# Side-chain replacements in a minibinder against a DUF2007 protein

## The starting design

The starting design was a helical, 94-residue minibinder directed at a DUF2007 domain-containing protein from unclassified Euryarchaeota. All structures and binding outcomes were computed, not measured.

Target sequence: MTYYLLKPCRTATAFISTLKKARRFPLEEAAVTLKSSGFGITDLKVMLVVAGDPELTFYESGKILVKTDDEAAAKSAIDRVYGALGLSPPVEATAAA

Starting binder sequence: SRRRELERFLRNVIRFMRRSYPGEERKIRYVRRILRKGIDGIVRFKDRKTREYLFDLLVMDLQDLMDEDIDDDEFEERADEVLEEFKRDLEKVQ

A model of the two together, with the target as the first chain:
């Protein structure tokens, strides 16, 4: 069972993740947390760019955009970011909704 | 130009939404209106990746709203709110 919705983005080679429960994440705090978890972060104020393969962007709403055509890689990257932020149960294996 | 590039992105989004939301022409026309207003704010940023990410943010919020089971009148009200929040977000990037 999943706590976010994953949709393909047809305007780019990407996937979009949206949390089922609305939340707000002050990006300065999220950036600190993600950096301490080992992520490379570029803070653009309205979004965080999370370095990686795949690259992703994190938004104050908890949305994530992952620039990849590989759904499994997108799910893995999303789970790592949400997990580092304490949002997902650590043992959740599947994301969908 | 910055505007021409963003207008190209806008056309692609509208084409995507017509395929993904058949029969939702009133909402899709409103999305187009909102995206054009968003572009007016985005063109001020000199960095191309920043402009692309800002455009993607607005599109994602509108796509979420398109997925909600709400009527056209509520959609338009909520879409206006999305744009106003987006404009506030643009101020943070400065």
């Amino acid at each position: 069972m999943t706590y976010y919705l994953l949709k393909p983005c047809r305007t780019a080679t990407a996937f979009i993740s949206t949390l089922k429960k609305a939340r707000r994440f002050p990006l300065e705090e999220a950036a600190v947390t993600l950096k301490s978890s080992g992520f490379g972060i570029t803070d653009l104020k309205v979004m965080l760019v999370v370095a990686g393969d795949p690259e992703l962007t994190f938004y104050e709403s908890g949305k994530i955009l992952v620039k990849t055509d590989d759904e499994a890689a997108a799910k893995s990257a999303i789970d790592r970011v949400y997990g580092a932020l304490g949002l997902s149960p650590p043992v959740e294996a599947t994301a969908a909704a | 130009s910055r505007r021409r590039e963003l207008e190209r992105f806008l056309r692609n989004v509208i084409r995507f939404m017509r395929r993904s939301y058949p029969g939702e022409e009133r909402k899709i026309r409103y999305v187009r209106r909102i995206l054009r207003k968003g572009i007016d704010g985005i063109v001020r940023f000199k960095d191309r990746k920043t402009r692309e990410y800002l455009f993607d943010l607005l599109v994602m919020d509108l796509q979420d709203l398109m997925d909600e089971d709400i009527d056209d009148d509520e959609f338009e009200e909520r879409a206006d709110e999305v744009l106003e929040e987006f404009k506030r977000d643009l101020e943070k990037v400065q």

Binder helix 3 lay across the target's strands and adjoining loops. Its Y53, L57 and M60 covered a largely hydrophobic surface that included target I16, V46, M47, V49 and Y59. Around them, binder E52, D56, D61, D64 and D67 formed salt bridges with target lysines K7, K63 and K67. From helix 1, V13 and F16 met target T11 and R10, respectively, while binder D89 and V93 rested against target V46.

## Y53→F and L57→V

Per the model, Y53→F with L57→V probably impaired recognition of the target, and the starting design was retained. Binder Y53 had hydrogen-bonded to target E55, and L57 had contacted target V46 and Y59. Removing a hydroxyl and shortening the leucine may have weakened both sites, but the variant could not be placed reliably.

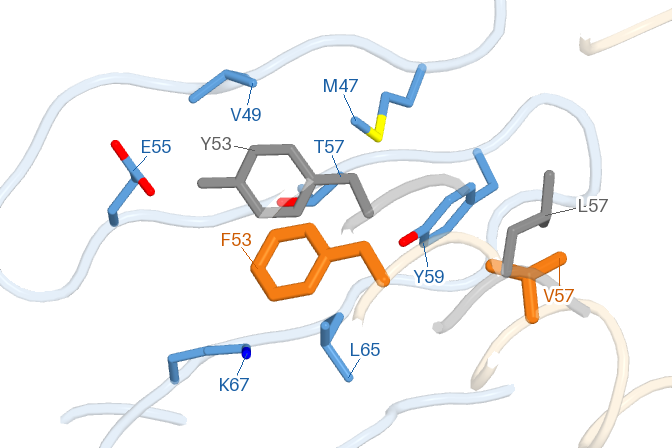
Y53→F and L57→V, with old side chains in gray, new ones in orange, and target residues, including M47, E55 and Y59, in blue. Throughout, dashed lines are the polar contacts of just the one model drawn; the text counts only contacts that most of the models share.

## F16→N

For F16→N, predicted binding was much higher, and the variant became the best design so far. The phenylalanine had rested on target R10, whereas the asparagine contacted target T11 and hydrogen-bonded to its backbone. Binder M17 also gained contact with target T11, as did binder S20 and Y21 with target R10. The smaller, polar side chain apparently let helix 1 settle along this loop.

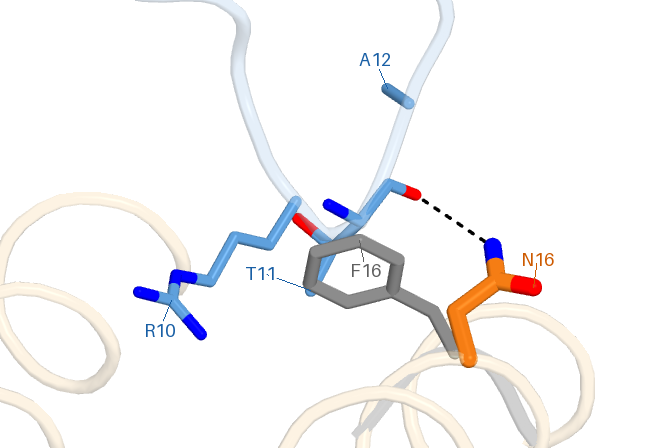
F16→N beside target R10, T11 and A12, with the old binder laid onto the new pose.

## L54→I

The replacement L54→I was made in helix 3. Predicted binding declined steeply, and leucine was kept. It had only grazed target V46 and M47. Isoleucine pressed against V46, but binder L57 lost contact with both of those residues, and Y53 no longer packed against target E55. Branching close to the backbone may have disturbed the seating of the helix.

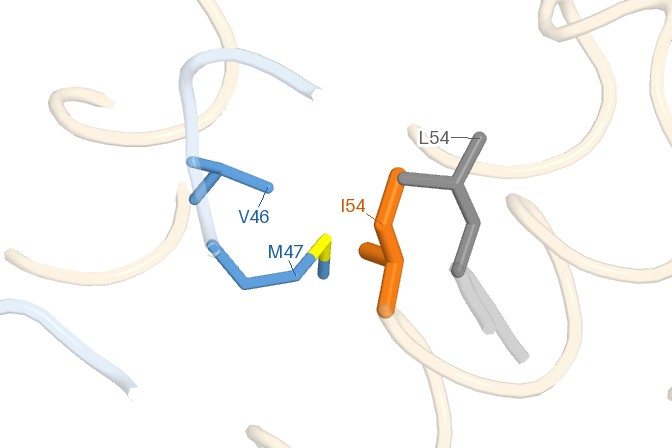
L54→I beside target V46 and M47.

## D64→W

Relative to the best design so far, D64→W was predicted to be strongly detrimental to binding and was discarded. A salt bridge to target K63 gave way to tryptophan contacts with target L5, K7, I16 and T18. Although binder L54 and M60 also gained contacts, L57 separated from target V46 and M47. The bulky ring probably gained its surface at the expense of charge pairing and central packing.

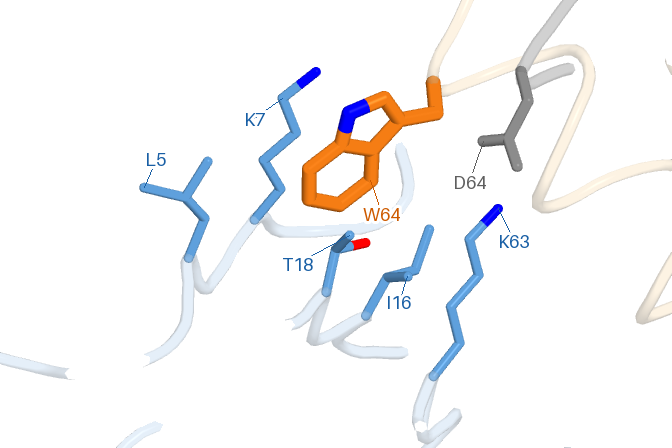
D64→W among target L5, K7, I16, T18 and K63.

## D47→S and T50→V

With D47→S and T50→V, the binder was expected to bind less tightly, and the pair was dropped. Binder position 47, in a loop, had no consistent target contact in either form, and position 50 only brushed target L44 throughout. The contacts did not explain the decline.

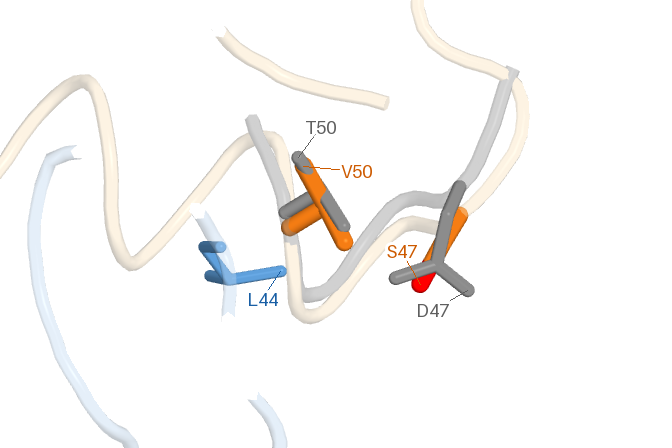
T50→V and D47→S, shown with target L44.

## L57→M and Q63→E

Per the model, L57→M with Q63→E probably enhanced recognition greatly, and both joined N16 in the best design so far. Methionine kept the leucine's contacts with target V46, M47 and Y59. Glutamate preserved the glutamine's hydrogen bonds to target T11, added one to the backbone of target R10, and lay against target C9 and R10. Binder D56 also gained packing against target K67. A carboxylate plausibly suited the backbone amides of this arginine-bearing loop, but the gain could not be assigned to either replacement alone.

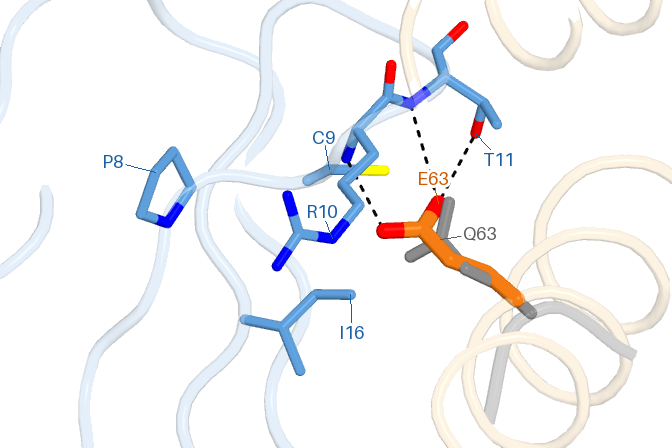
Q63→E beside target P8, C9, R10, T11 and I16.

## V13→S and D67→Y

For V13→S with D67→Y, predicted binding was lower, and neither was adopted. Serine retained little of the valine's contact with target T11. Tyrosine hydrogen-bonded to target R10 but gave up the aspartate's salt bridges to target K7 and R10. Binder E63 also lost its bond to the backbone of target T11. Either replacement could have loosened the hold on this loop.

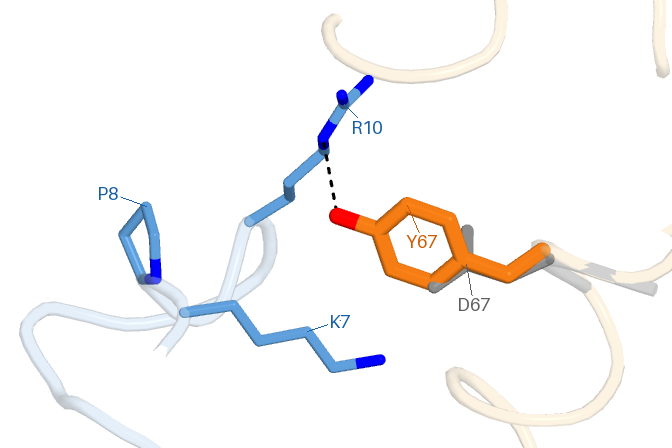
D67→Y beside target K7, P8 and R10.

## M60→L

The binder next received M60→L. Predicted binding was essentially unchanged, and methionine stayed. Leucine contacted the same target residues, I16, Y59 and K63, suggesting that a similarly sized hydrophobic side chain could serve here. Binder V59 gained contact with target T11, while E63 lost its bond to that residue's backbone.

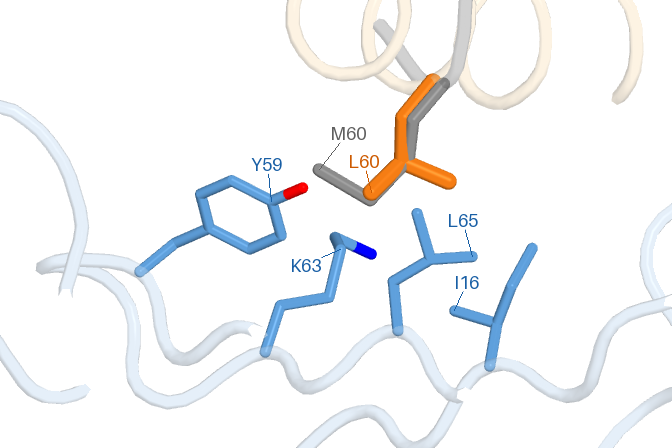
M60→L among target I16, Y59, K63 and L65.

## T50→V

On its own, T50→V was predicted to be neutral for binding and was not carried forward. Both side chains only skimmed target L44. This pointed to D47→S as the source of the earlier paired decline, although the binder had since changed elsewhere.

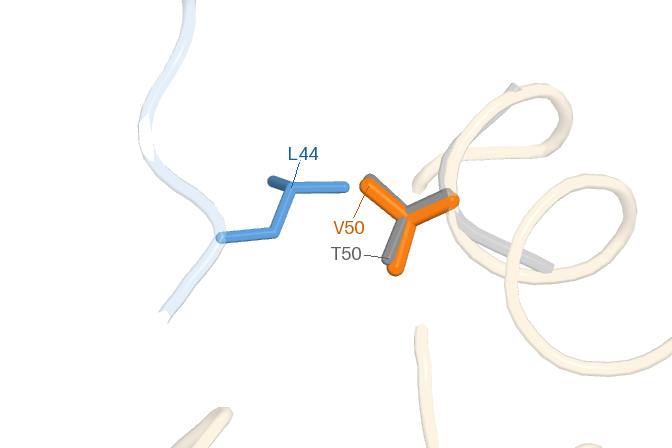
T50→V beside target L44.

## K92→L

With K92→L in helix 4, the binder was expected to bind about as tightly, and lysine was retained. Both residues leaned on target V46, so the hydrocarbon portion of lysine probably already supplied what leucine offered.

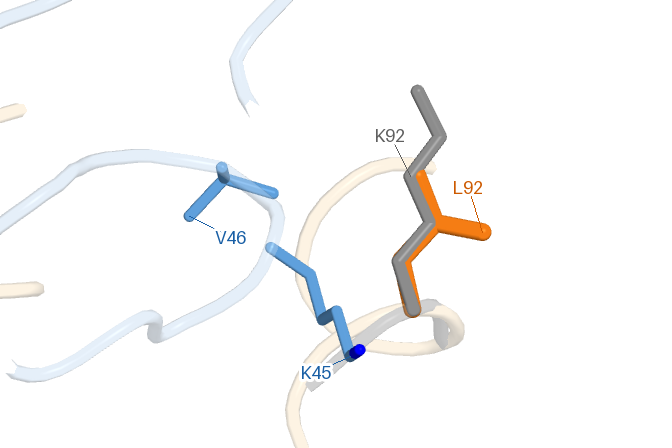
K92→L beside target K45 and V46.

## Y53→R and D61→M

Per the model, Y53→R with D61→M probably impaired recognition, and the variant was set aside. Arginine formed a salt bridge with target E55 and still touched target M47 and V49, but lacked the tyrosine's contacts with target L44 and T57. Binder position 61 had no stable target contact before or after. Loss of the aromatic ring's broad coverage was a plausible cause, though it was not isolated.

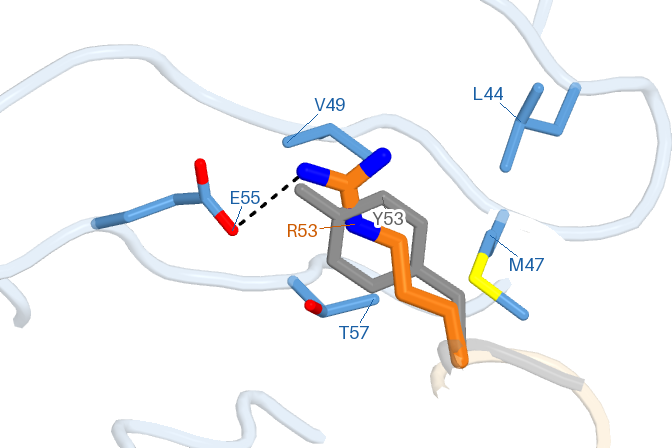
Y53→R among target L44, M47, V49, E55 and T57.

## E63→D and D89→L

For E63→D with D89→L, computed binding was lower, and neither was kept. Aspartate at position 63 formed a salt bridge with target K7 but lost the glutamate's hydrogen bonds to target R10 and T11. Binder position 89 contacted target V46 in both forms. The shorter acid may simply have lacked the reach to bond to the loop.

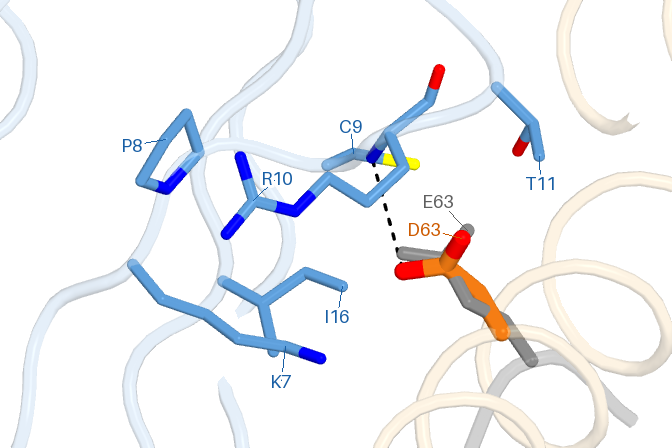
E63→D near target K7, C9, R10 and T11.

## M17→I and E63→N

M17→I and E63→N were introduced together. Predicted binding declined, leaving the best design so far in place. Isoleucine maintained the methionine's contact with target T11. Asparagine also touched T11, but made none of the glutamate's hydrogen bonds and lost contact with target C9 and R10. This again suggested, without isolating it, a cost to shortening binder residue 63.

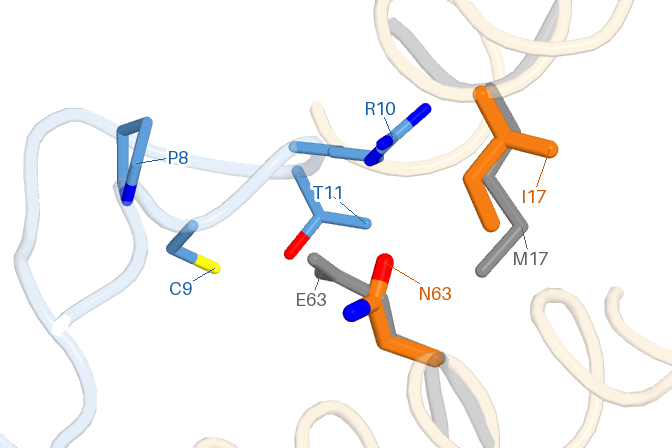
E63→N and M17→I beside target P8, C9, R10 and T11.

## M60→D and E63→S

M60→D with E63→S was predicted to be highly detrimental to binding and was discarded. Aspartate paired with target K63 but abandoned the methionine's packing against target I16 and Y59. Serine scarcely reached target T11, and binder D67 lost its salt bridge to target K7. A new bridge between binder K49 and target E55 apparently could not offset the weakening of both the hydrophobic center and the loop contacts.

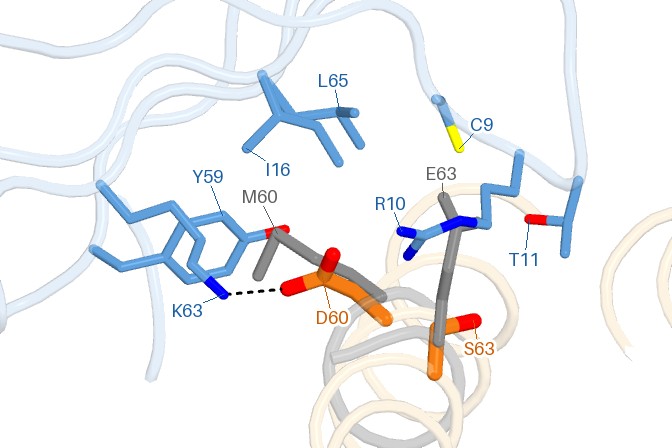
E63→S and M60→D near target R10, T11, I16, Y59 and K63.

## E7→M

With E7→M, the binder was expected to bind about as tightly, and glutamate was left in place. Neither side chain at this helix 1 position made lasting contact with the target, consistent with the neutral result.

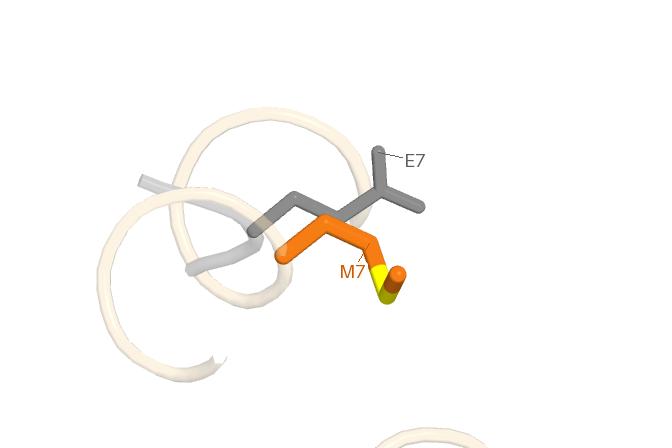
E7→M, with no target residue close enough to be drawn.

## M57→I

Per the model, M57→I probably impaired recognition severely, so methionine was kept. Isoleucine still contacted target V46, M47 and Y59, while binder D56 lost its packing against target K67. These contacts did little to explain so large a decline. One possibility was that the site accepted leucine and methionine but fitted β-branched residues poorly, which also agreed with the variant containing L57→V.

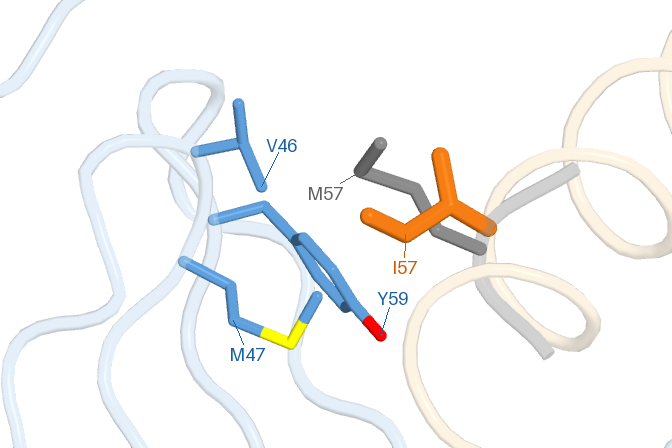
M57→I among target V46, M47 and Y59.

## L54→A

For L54→A, predicted binding was much lower, and the replacement was rejected. Alanine barely reached target M47, and its neighbors rearranged. Despite some new contacts, packing was lost between binder Y53, D56 and M57 and target E55, K67 and M47, respectively. Binder D89 also approached the like-charged target E60, as it had with L54→I. Leucine therefore seemed to position the surrounding interface while making little contact itself.

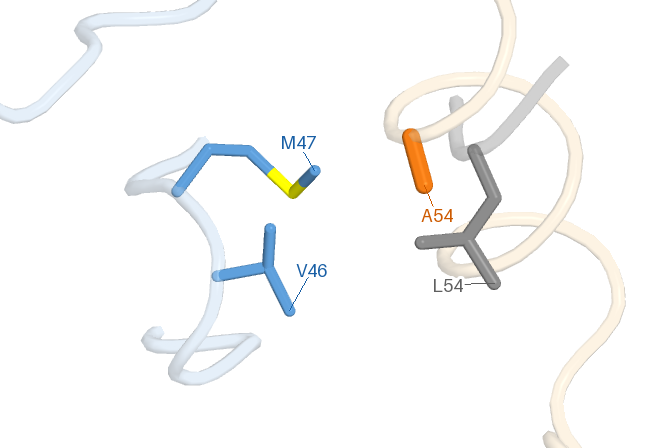
L54→A beside target V46 and M47.

## E52→P and L54→I

Relative to the best design so far, E52→P with L54→I was predicted to be strongly detrimental to binding and was not adopted. Proline removed a salt bridge to target K67 and may have distorted helix 3. Isoleucine only grazed target V46 and M47, while binder Y53, D56 and K92 lost packing against target T57, K67 and V46, respectively. Because L54→I alone had caused a large decline earlier, the proline's share remained uncertain.

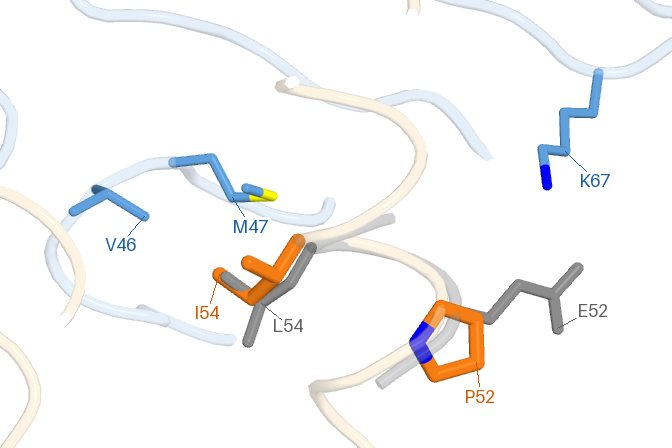
L54→I and E52→P near target V46, M47 and K67.

## The final design

The best design overall carried F16→N, L57→M and Q63→E. It was predicted to bind far better than the starting design, and its interface was modelled with confidence.

Final binder sequence: SRRRELERFLRNVIRNMRRSYPGEERKIRYVRRILRKGIDGIVRFKDRKTREYLFDMLVMDLEDLMDEDIDDDEFEERADEVLEEFKRDLEKVQ

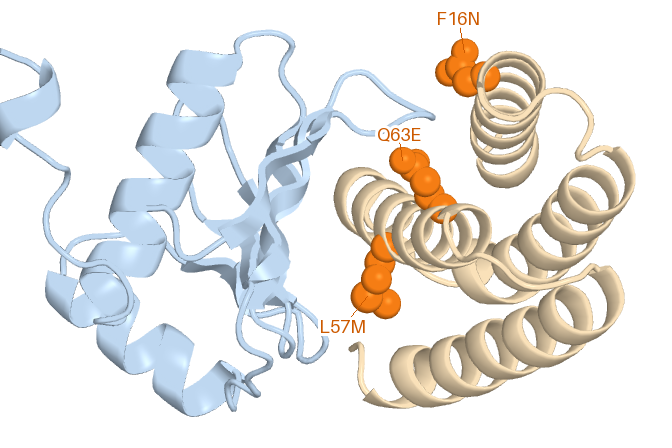
The final complex, with the target in pale blue, the binder in pale orange, and side chains that differ from the start as orange spheres.

## What the target wants from a binder

The predictions favored a hydrophobic center on helix 3. This comprised tyrosine at binder position 53, covering target M47 and V49 while bonding to target E55; methionine at 57, against target V46, M47 and Y59; and methionine or leucine at 60, over target I16 and Y59. Leucine at 54 appeared to support this arrangement.

At the target's R10–T11 loop, the predictions favored polar side chains able to reach the backbone, namely asparagine at binder position 16 and glutamate at 63. The best design also retained acidic residues at 52, 56, 64 and 67, facing the target's lysines and R10. Binder positions 7, 50 and 92 tolerated the hydrophobic replacements tried, without predicted benefit.

The predictions argued against isoleucine or alanine at binder position 54, isoleucine at 57 and tryptophan at 64. On the weaker evidence of paired replacements, they also disfavored shorter residues at 63, charged residues at 53 or 60, and loss of the acid at 67. New contacts offered no predicted advantage in variants that gave up the central packing or the glutamate's hold on the loop.